# Editing an antibody against a Bacteroidia HTH domain protein

The starting design is an antibody Fv, made of heavy (HC) and light (LC) variable domains, modelled against a DNA-binding helix-turn-helix (HTH) domain-containing protein from Bacteroidia. Every structure and binding effect here is computed, not measured.

Target: MKYRTMNRKELAMELDISTSTLWRRMKKLDPVFLEHIKGHSLLLENEVKFIHENVEWRAKWEIGILDRK

Starting design: VH: QVQLQQSGPGLVKPSQTLSLTCGISGDSVNKLYVGWNWLRQSPSRGLEWLGRTYFLSGWLNDYAVSMKSRITINPDTSRNQFSLQLNSVTPEDTAVYYCARKPMWQSEDNPRALDVWGRGTLVTVSS VL: QSVLTQPPSASGTPGQRVTISCSGSSSNIGKQDVNWYQQVPGKPPKLLIYYDNRRASGVSDRFSGSKSGTSASLAISGLQSEDEADYYCEAFDVSTLSEVFGGGTKLTVL

In silico complex, binder last:
């Protein structure tokens, strides 16, 4: 997947979830990262990539899909 | 196989600056979304986080509130290392100092925790 | 003193189960994952548990972690002499943007 700069609404649409669901899932991301993007209207390409890779993994892990230990 | 190699003097006089360096092998100091941390440990305080440096859209630092007035942590990409400078030391700064890595991303194989530590450097502040 | 509260010591005999508590607040354990570290004398801490209850690579399944509210617990079943060490809990504190630790628990195997 090729990532690009976008706002949170565009990112939610790309992930096929509501903006409230994206917000809820993003709260579980690294707090240093969250503080860095706090108040920014646009997310840069590498930030969008980080969210894509970390939001879906954490959600699957918490419902037991990735529990392979 | 990320490894951290600490160096620096073990004896520092009161009011001087404590200076330590942490070399990195198997990873890069400017790797996106990795925190490079300094900590210390003493019998009276236990483990104490001092601060970190990390690269996101530029270089950033976070410092413990108690240390903000005296601490500087700097990356050095050309030597692949990061340093600690603690000014105006007193005997209460005597401790074993550690550097440690904390990734910010989450995956099955990348715990978001202090997963790699240096061996520690005992620094004694004494006349 | 330490931001997170741990008992200063714990003990058990081989084969027993021991728990080590870690008490924090809504700004750390209540909002953030808890990590646990084992420290053998003379060595740096070693990651034991992350994400509240996930074992690090190579860690025995005798170790388990749990969290409820603002408190976390490390459990060690089938206690062995090699488990004698100091144990620390750690979490991120959102109010100070800092890593915070417990005071450590010295585990003695009798």
């Amino acid at each position: 997947m090729k990532y690009r700069t976008m706002n949170r609404k565009e990112l939610a649409m790309e992930l096929d979830i509501s903006t409230s669901t994206l917000w809820r899932r993003m709260k579980k991301l690294d707090p240093v990262f969250l503080e860095h993007i706090k108040g920014h209207s646009l997310l840069l390409e590498n930030e969008v990539k980080f969210i894509h890779e970390n939001v879906e993994w954490r959600a699957k892990w918490e419902i037991g899909i990735l529990d392979r230990k | 196989q990320v490894q951290l190699q600490q160096s620096g003097p073990g004896l520092v006089k009161p009011s001087q600056t404590l200076s330590l360096t942490c070399g990195i092998s198997g990873d890069s100091v400017n790797k996106l979304y990795v925190g490079w941390n300094w900590l210390r440990q003493s019998p009276s305080r236990g483990l104490e986080w001092l601060g970190r440096t990390y690269f996101l859209s530029g270089w950033l630092n976070d410092y413990a509130v108690s240390m903000k007035s005296r601490i500087t942590i700097n990356p050095d990409t050309s030597r692949n290392q990061f340093s600690l400078q603690l000014n105006s030391v007193t005997p209460e700064d005597t401790a074993v100092y550690y550097c440690a890595r904390k990734p910010m991303w989450q995956s099955e194989d990348n715990p978001r925790a202090l997963d790699v530590w240096g061996r520690g450097t005992l620094v004694t502040v004494s006349s | 003193q330490s931001v997170l509260t741990q008992p200063p010591s714990a003990s058990g005999t081989p084969g027993q189960r021991v728990t080590i508590s870690c008490s924090g607040s809504s700004s750390n354990i209540g909002k953030q994952d808890v990590n646990w570290y084992q420290q053998v004398p003379g060595k740096p801490p070693k990651l034991l548990i992350y994400y509240d209850n996930r074992r690090a690579s190579g860690v025995s399944d005798r170790f388990s972690g749990s969290k409820s509210g603002t408190s976390a617990s490390l459990a060690i079943s089938g206690l062995q002499s090699e488990d004698e060490a100091d144990y620390y809990c750690e979490a991120f504190d959102v109010s100070t943007l800092s890593e915070v630790f417990g005071g450590g628990t010295k585990l003695t195997v009798l």

Numbering runs sequentially along each chain. HC Y33 lies against target F33, N46 and F50, while HC M104 covers target D30, V32 and F50. LC F92 rests on target P31 and V32, and LC Y51 on target W57 and W61. Salt bridges join HC R112 to target D30 and LC D33 to target R58.

Each mutant is compared with the parent sequence, the most favored design up to that point.

## HC S57P

What does proline do at HC S57, in CDR-H2?

Prediction: It greatly weakens binding. The serine grazes target H36 and L44, whereas the proline grazes target N46, and LC L97 loses target E35. Such light contacts hardly explain the drop; proline may distort the loop by restricting its backbone. The parent sequence stays.

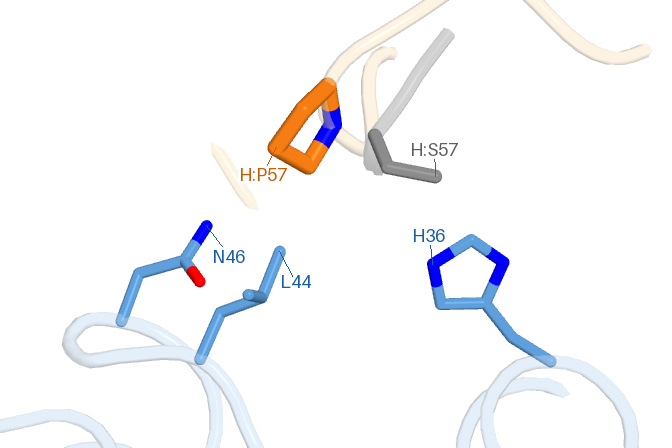
HC S57P near target H36, L44 and N46, with the old side chain gray, the new one orange and the target's residues blue. The close-ups each come from a single predicted structure, whose polar contacts are dashed; a bond that most other predictions lack is treated as absent in the text.

## HC L56M and LC R55I

How do methionine in CDR-H2 and isoleucine in CDR-L2 fare together?

Prediction: Binding is about the same. HC L56 touches target H36, and the longer methionine also reaches target V32 and F33. LC I55 gives up the arginine's faint contact with target K69. The wider hydrophobic contact brings no net benefit, and neither edit is kept.

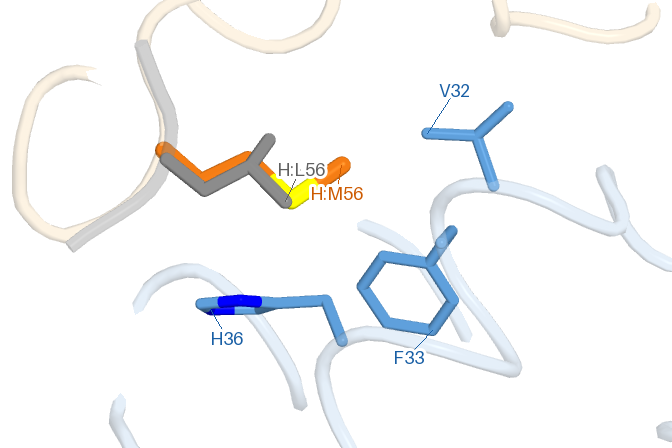
HC L56M beside target V32, F33 and H36.

## HC G35F

What happens when CDR-H1 gains a ring at HC G35?

Prediction: The mutant comes out ahead. Glycine has no stable contact, but phenylalanine meets target D30 and V32, probably filling empty space. LC Y51 adds target R58, and LC R54 adds target W57. The gain survives losing the LC D33 salt bridge, HC L60's contact with target H36 and LC L97's with target E35. This becomes the parent sequence.

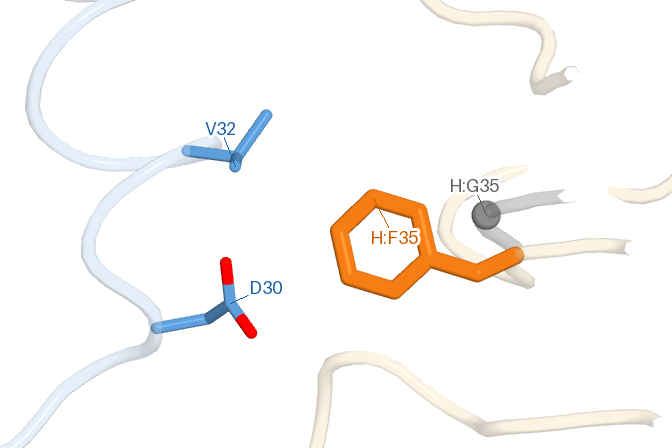
HC G35F beside target D30 and V32.

## HC R52N and LC N53D

What follows from removing a positive charge in CDR-H2 and adding a negative one in CDR-L2?

Prediction: Binding is severely impaired. In the parent sequence, HC R52 only brushes target V32, and LC N53 target W61. The mutant cannot be placed reliably on the target, so the cause is unclear and neither edit can be singled out. Both are dropped.

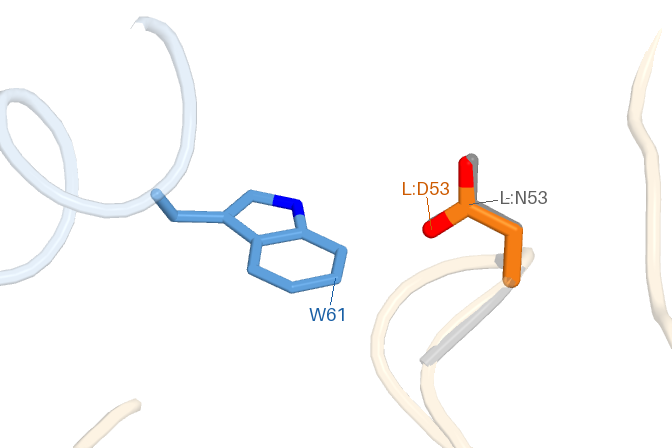
LC N53D near target W61, with the mutant laid onto the parent sequence's pose.

## HC Q106E

Does acid or amide better suit HC Q106, in CDR-H3?

Prediction: The acid weakens binding. Glutamate keeps the contact with target W57 and forms a salt bridge with target R58, but the hydrogen bond from this residue's backbone to target N54 disappears. The new ion pair may not repay that loss and the cost of stripping water from a charge. Glutamine stays.

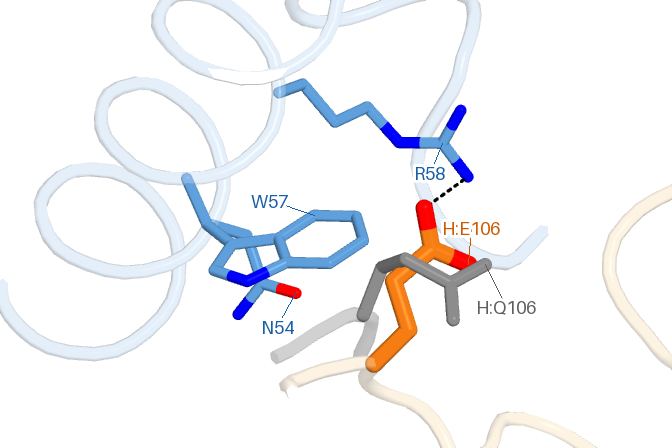
HC Q106E among target N54, W57 and R58.

## HC L56V and LC Y51E

What about valine in CDR-H2 with glutamate in CDR-L2?

Prediction: The effect is strongly negative. HC L56 normally touches target H36, while LC Y51 lies against target W57, R58 and W61 and hydrogen-bonds to that arginine. No dependable binding pose emerges for the mutant. A charge plausibly suits the tryptophan surface poorly, though the valine may share the blame. The pair is discarded.

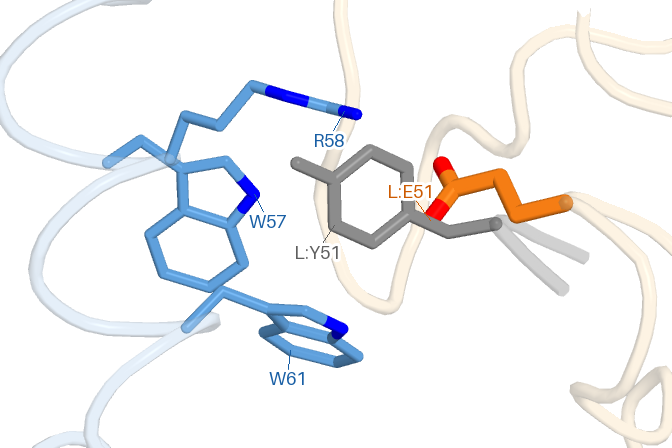
LC Y51E with target W57, R58 and W61.

## HC Q106N, HC E108Y and LC F92S

How does the interface respond to these edits in both CDR3 loops?

Prediction: There is little net change. HC N106 keeps target W57 but loses the bond to target N54. HC Y108 trades a salt bridge with target K69 for contact with target L66. LC S92 holds target P31 but no longer reaches V32, and LC L97 joins it at that proline. Gains and losses may cancel, and the parent sequence stands.

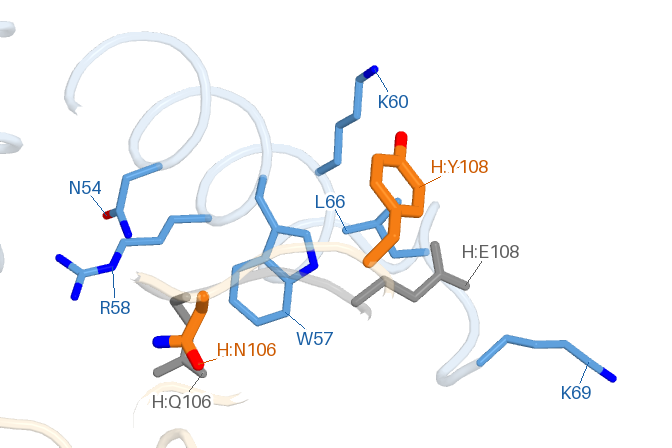
HC E108Y and Q106N with target N54, W57, R58, K60, L66 and K69.

## HC Y54H and HC L56V

What do smaller side chains do in CDR-H2?

Prediction: They are expected to hurt. Histidine only skims target V32, where tyrosine sat firmly. Valine leaves target H36 for N46, bonding to it through the binder's backbone. HC S57 gains target L44 and E47, but HC Y33 loses target F33 and HC Q106 its bond to target N54. The binder seems to shift to a poorer fit, and neither edit is retained.

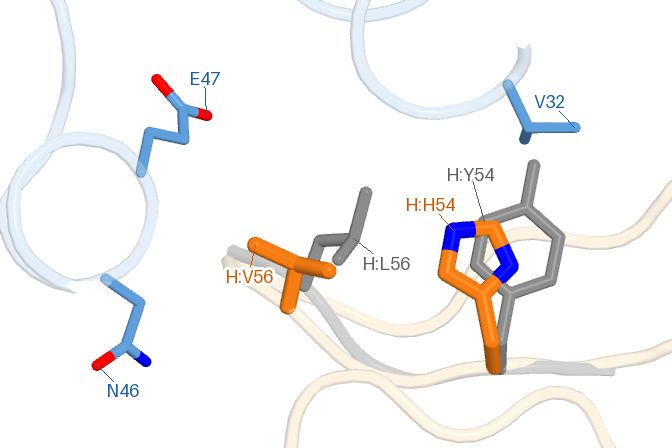
HC L56V and Y54H near target V32, N46 and E47, with the old binder laid onto the new pose.

## HC R112Y

How does tyrosine compare with arginine at HC R112, in CDR-H3?

Prediction: The two come out level. Tyrosine still lies against target D30, with a hydrogen bond replacing the salt bridge. HC Q106 leaves target W57 and bonds to target R58 and the K28 backbone, while LC D33 regains its salt bridge. A neutral donor appears sufficient for this aspartate, but arginine stays.

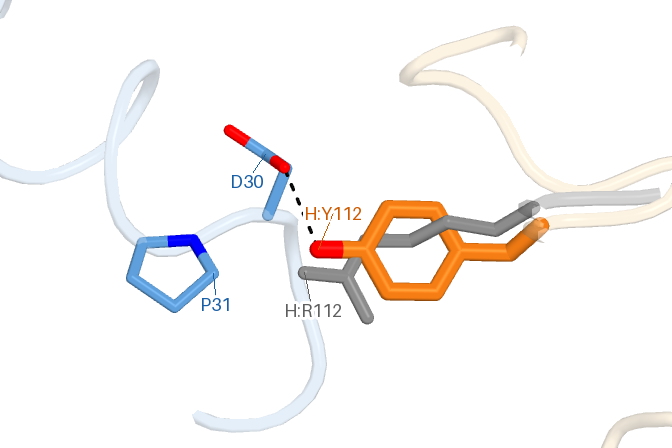
HC R112Y beside target D30 and P31.

## HC Y33N and HC M104Y

What if CDR-H1 gives up a ring and CDR-H3 acquires one?

Prediction: The mutant falls far behind. Both original residues touch target F50, with HC Y33 also covering target F33 and HC M104 target V32. The mutant has no trustworthy pose. Asparagine may leave this hydrophobic patch uncovered, or tyrosine may crowd it. Neither goes forward.

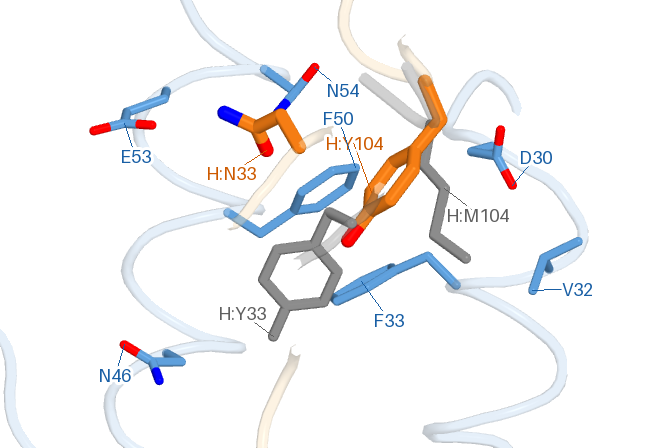
HC Y33N and M104Y with target D30, V32, F33, N46, F50, E53 and N54.

## HC L32A, HC Y33A and LC Y51I

What comes of alanines in CDR-H1 and isoleucine in CDR-L2?

Prediction: Binding weakens sharply. HC A32 lets go of target N46, and HC A33 retains only target F50. LC I51 keeps target W57 and W61 but loses R58. The returning LC D33 salt bridge does not make up the deficit. Lost surface coverage is a likely cause, though no edit is isolated. The parent sequence remains.

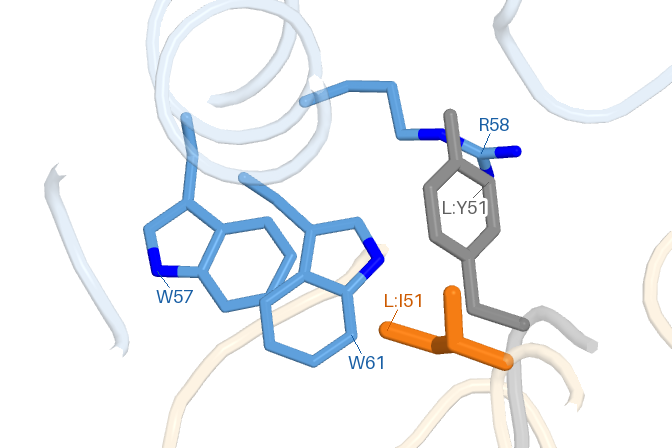
LC Y51I with target W57, R58 and W61.

## HC Y33F and HC W105G

What is the effect of removing a hydroxyl in CDR-H1 and a whole side chain in CDR-H3?

Prediction: Binding improves. HC F33 keeps target F33, N46 and F50 and adds E47. Glycine surrenders tryptophan's contact with target F50, but its backbone hydrogen-bonds to target N54. HC Q106 moves onto target F50, and HC E108 onto target W57. Losing bulk may let the loop settle closer, although credit belongs to the pair. Both enter the parent sequence.

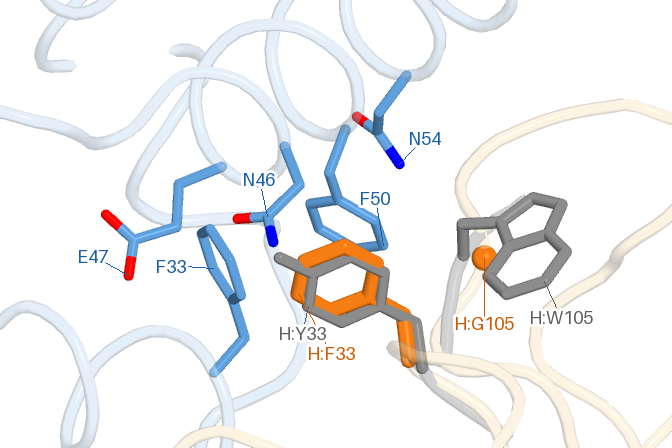
HC Y33F and W105G with target F33, N46, E47, F50 and N54.

## HC L60A, LC N53Q and LC F92I

How does this combination across CDR-H2, CDR-L2 and CDR-L3 fare?

Prediction: The effect is positive. Neither leucine nor alanine at HC 60 holds a steady contact. LC N53 hydrogen-bonds to target W61, whereas the longer glutamine bonds to and lies along target R68. LC I92 keeps target P31 and releases V32. HC M104 gains target F33, and HC Q106 bonds to the target K28 backbone, though HC G105 loses its bond. The extra reach may help, but the contributions cannot be separated. All three are carried forward.

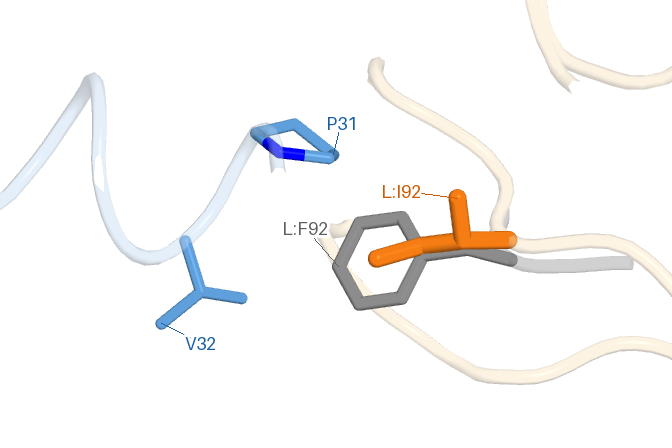
LC F92I beside target P31 and V32.

## HC M104I

What does a branched side chain do at HC M104, in CDR-H3?

Prediction: Binding is essentially unchanged. Isoleucine keeps target D30 and F50 but misses F33, and HC F35 slips off target D30. Hydrophobic cover of target F50 may matter more than methionine's full reach. The edit is not adopted.

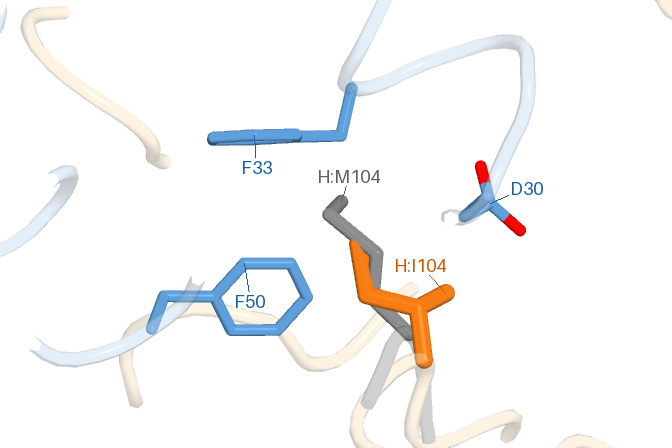
HC M104I with target D30, F33 and F50.

## HC F33Y and HC Y54K

What happens with the hydroxyl restored in CDR-H1 and lysine in CDR-H2?

Prediction: The pair impairs binding. HC Y33 keeps the ring contacts and adds hydrogen bonds to the backbone of target N46 and E47. HC K54 still touches target V32, while LC R54 loses target R68. Lysine may be a poorer partner for valine than a ring is, or the hydroxyl may be costly to bury. The parent sequence holds.

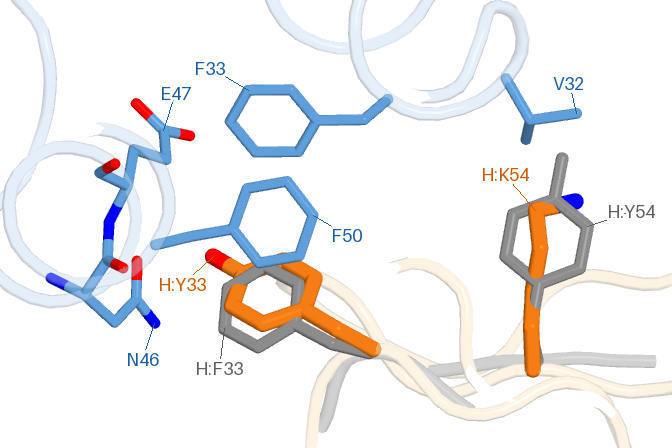
HC F33Y and Y54K with target V32, F33, N46, E47 and F50.

## HC F33M, LC R54E and LC V94T

How do methionine in CDR-H1, a charge reversal in CDR-L2 and threonine in CDR-L3 add up?

Prediction: The mutant comes out behind. HC M33 keeps the ring's partners and adds target E47, and LC T94 stays on target P31. LC E54 forms a salt bridge with target R68 and a hydrogen bond with target W61, but loses W57. LC R55 also detaches from target R68 and K69. These losses, or the missing ring, may outweigh the new bonds. None of the edits is kept.

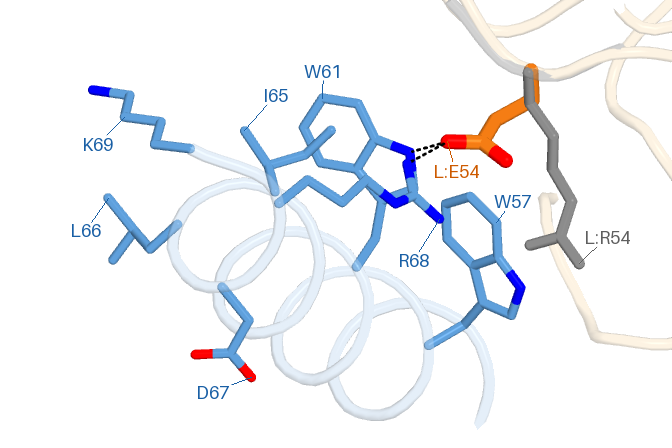
LC R54E with target W57, W61, I65, L66, D67, R68 and K69.

## LC Y51L

How does leucine compare with tyrosine at LC Y51, in CDR-L2?

Prediction: It makes no clear difference. Leucine covers target W57 and W61 as tyrosine does, although HC Q106 loses its bonds to target K28 and R58. A hydrophobic side chain seems to suffice here, even without a ring. Tyrosine stays.

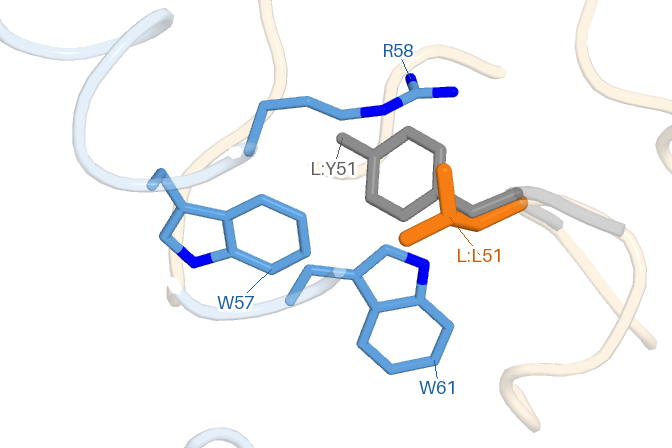
LC Y51L with target W57, R58 and W61.

## What this target wants

The best design carries HC Y33F, G35F, L60A and W105G with LC N53Q and F92I. It is predicted to bind far better than the start, with a confidently modelled interface.

Final design: VH: QVQLQQSGPGLVKPSQTLSLTCGISGDSVNKLFVFWNWLRQSPSRGLEWLGRTYFLSGWANDYAVSMKSRITINPDTSRNQFSLQLNSVTPEDTAVYYCARKPMGQSEDNPRALDVWGRGTLVTVSS VL: QSVLTQPPSASGTPGQRVTISCSGSSSNIGKQDVNWYQQVPGKPPKLLIYYDQRRASGVSDRFSGSKSGTSASLAISGLQSEDEADYYCEAIDVSTLSEVFGGGTKLTVL

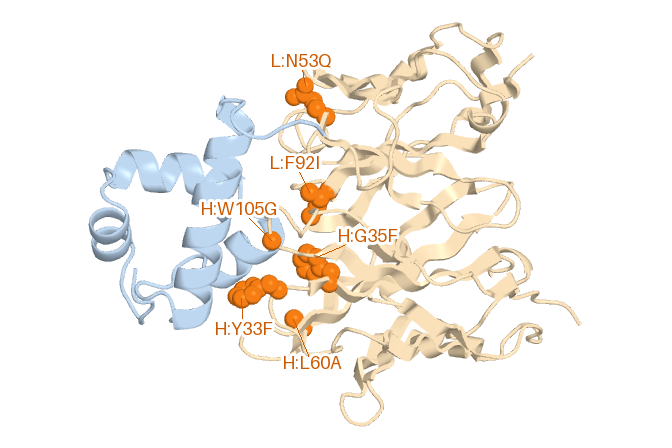
The whole final complex, with the target pale blue, the binder pale orange and side chains that differ from the start as orange spheres.

The predictions favor hydrophobic cover of target V32, F33 and F50. That means phenylalanine at HC 33 and HC 35, tyrosine at HC 54, and methionine or isoleucine at HC 104. Only HC G35F earns a predicted gain on its own; the other retained edits, including glycine at HC 105, succeed in groups.

Target W57 and W61 suit tyrosine or leucine at LC 51, with arginine alongside at LC 54, and target P31 accepts isoleucine at LC 92. Among the polar contacts, the predictions favor a hydrogen-bond donor at HC 112 for target D30 and neutral glutamine at HC 106 near target N54 and R58. The favored design also sets glutamine at LC 53 against target R68.

They disfavor proline at HC 57 and glutamate at HC 106. They also disfavor combinations that remove the ring at HC 33 or HC 54, put valine at HC 56, or add acids to CDR-L2. An extra salt bridge or hydrogen bond is no guarantee of stronger predicted binding.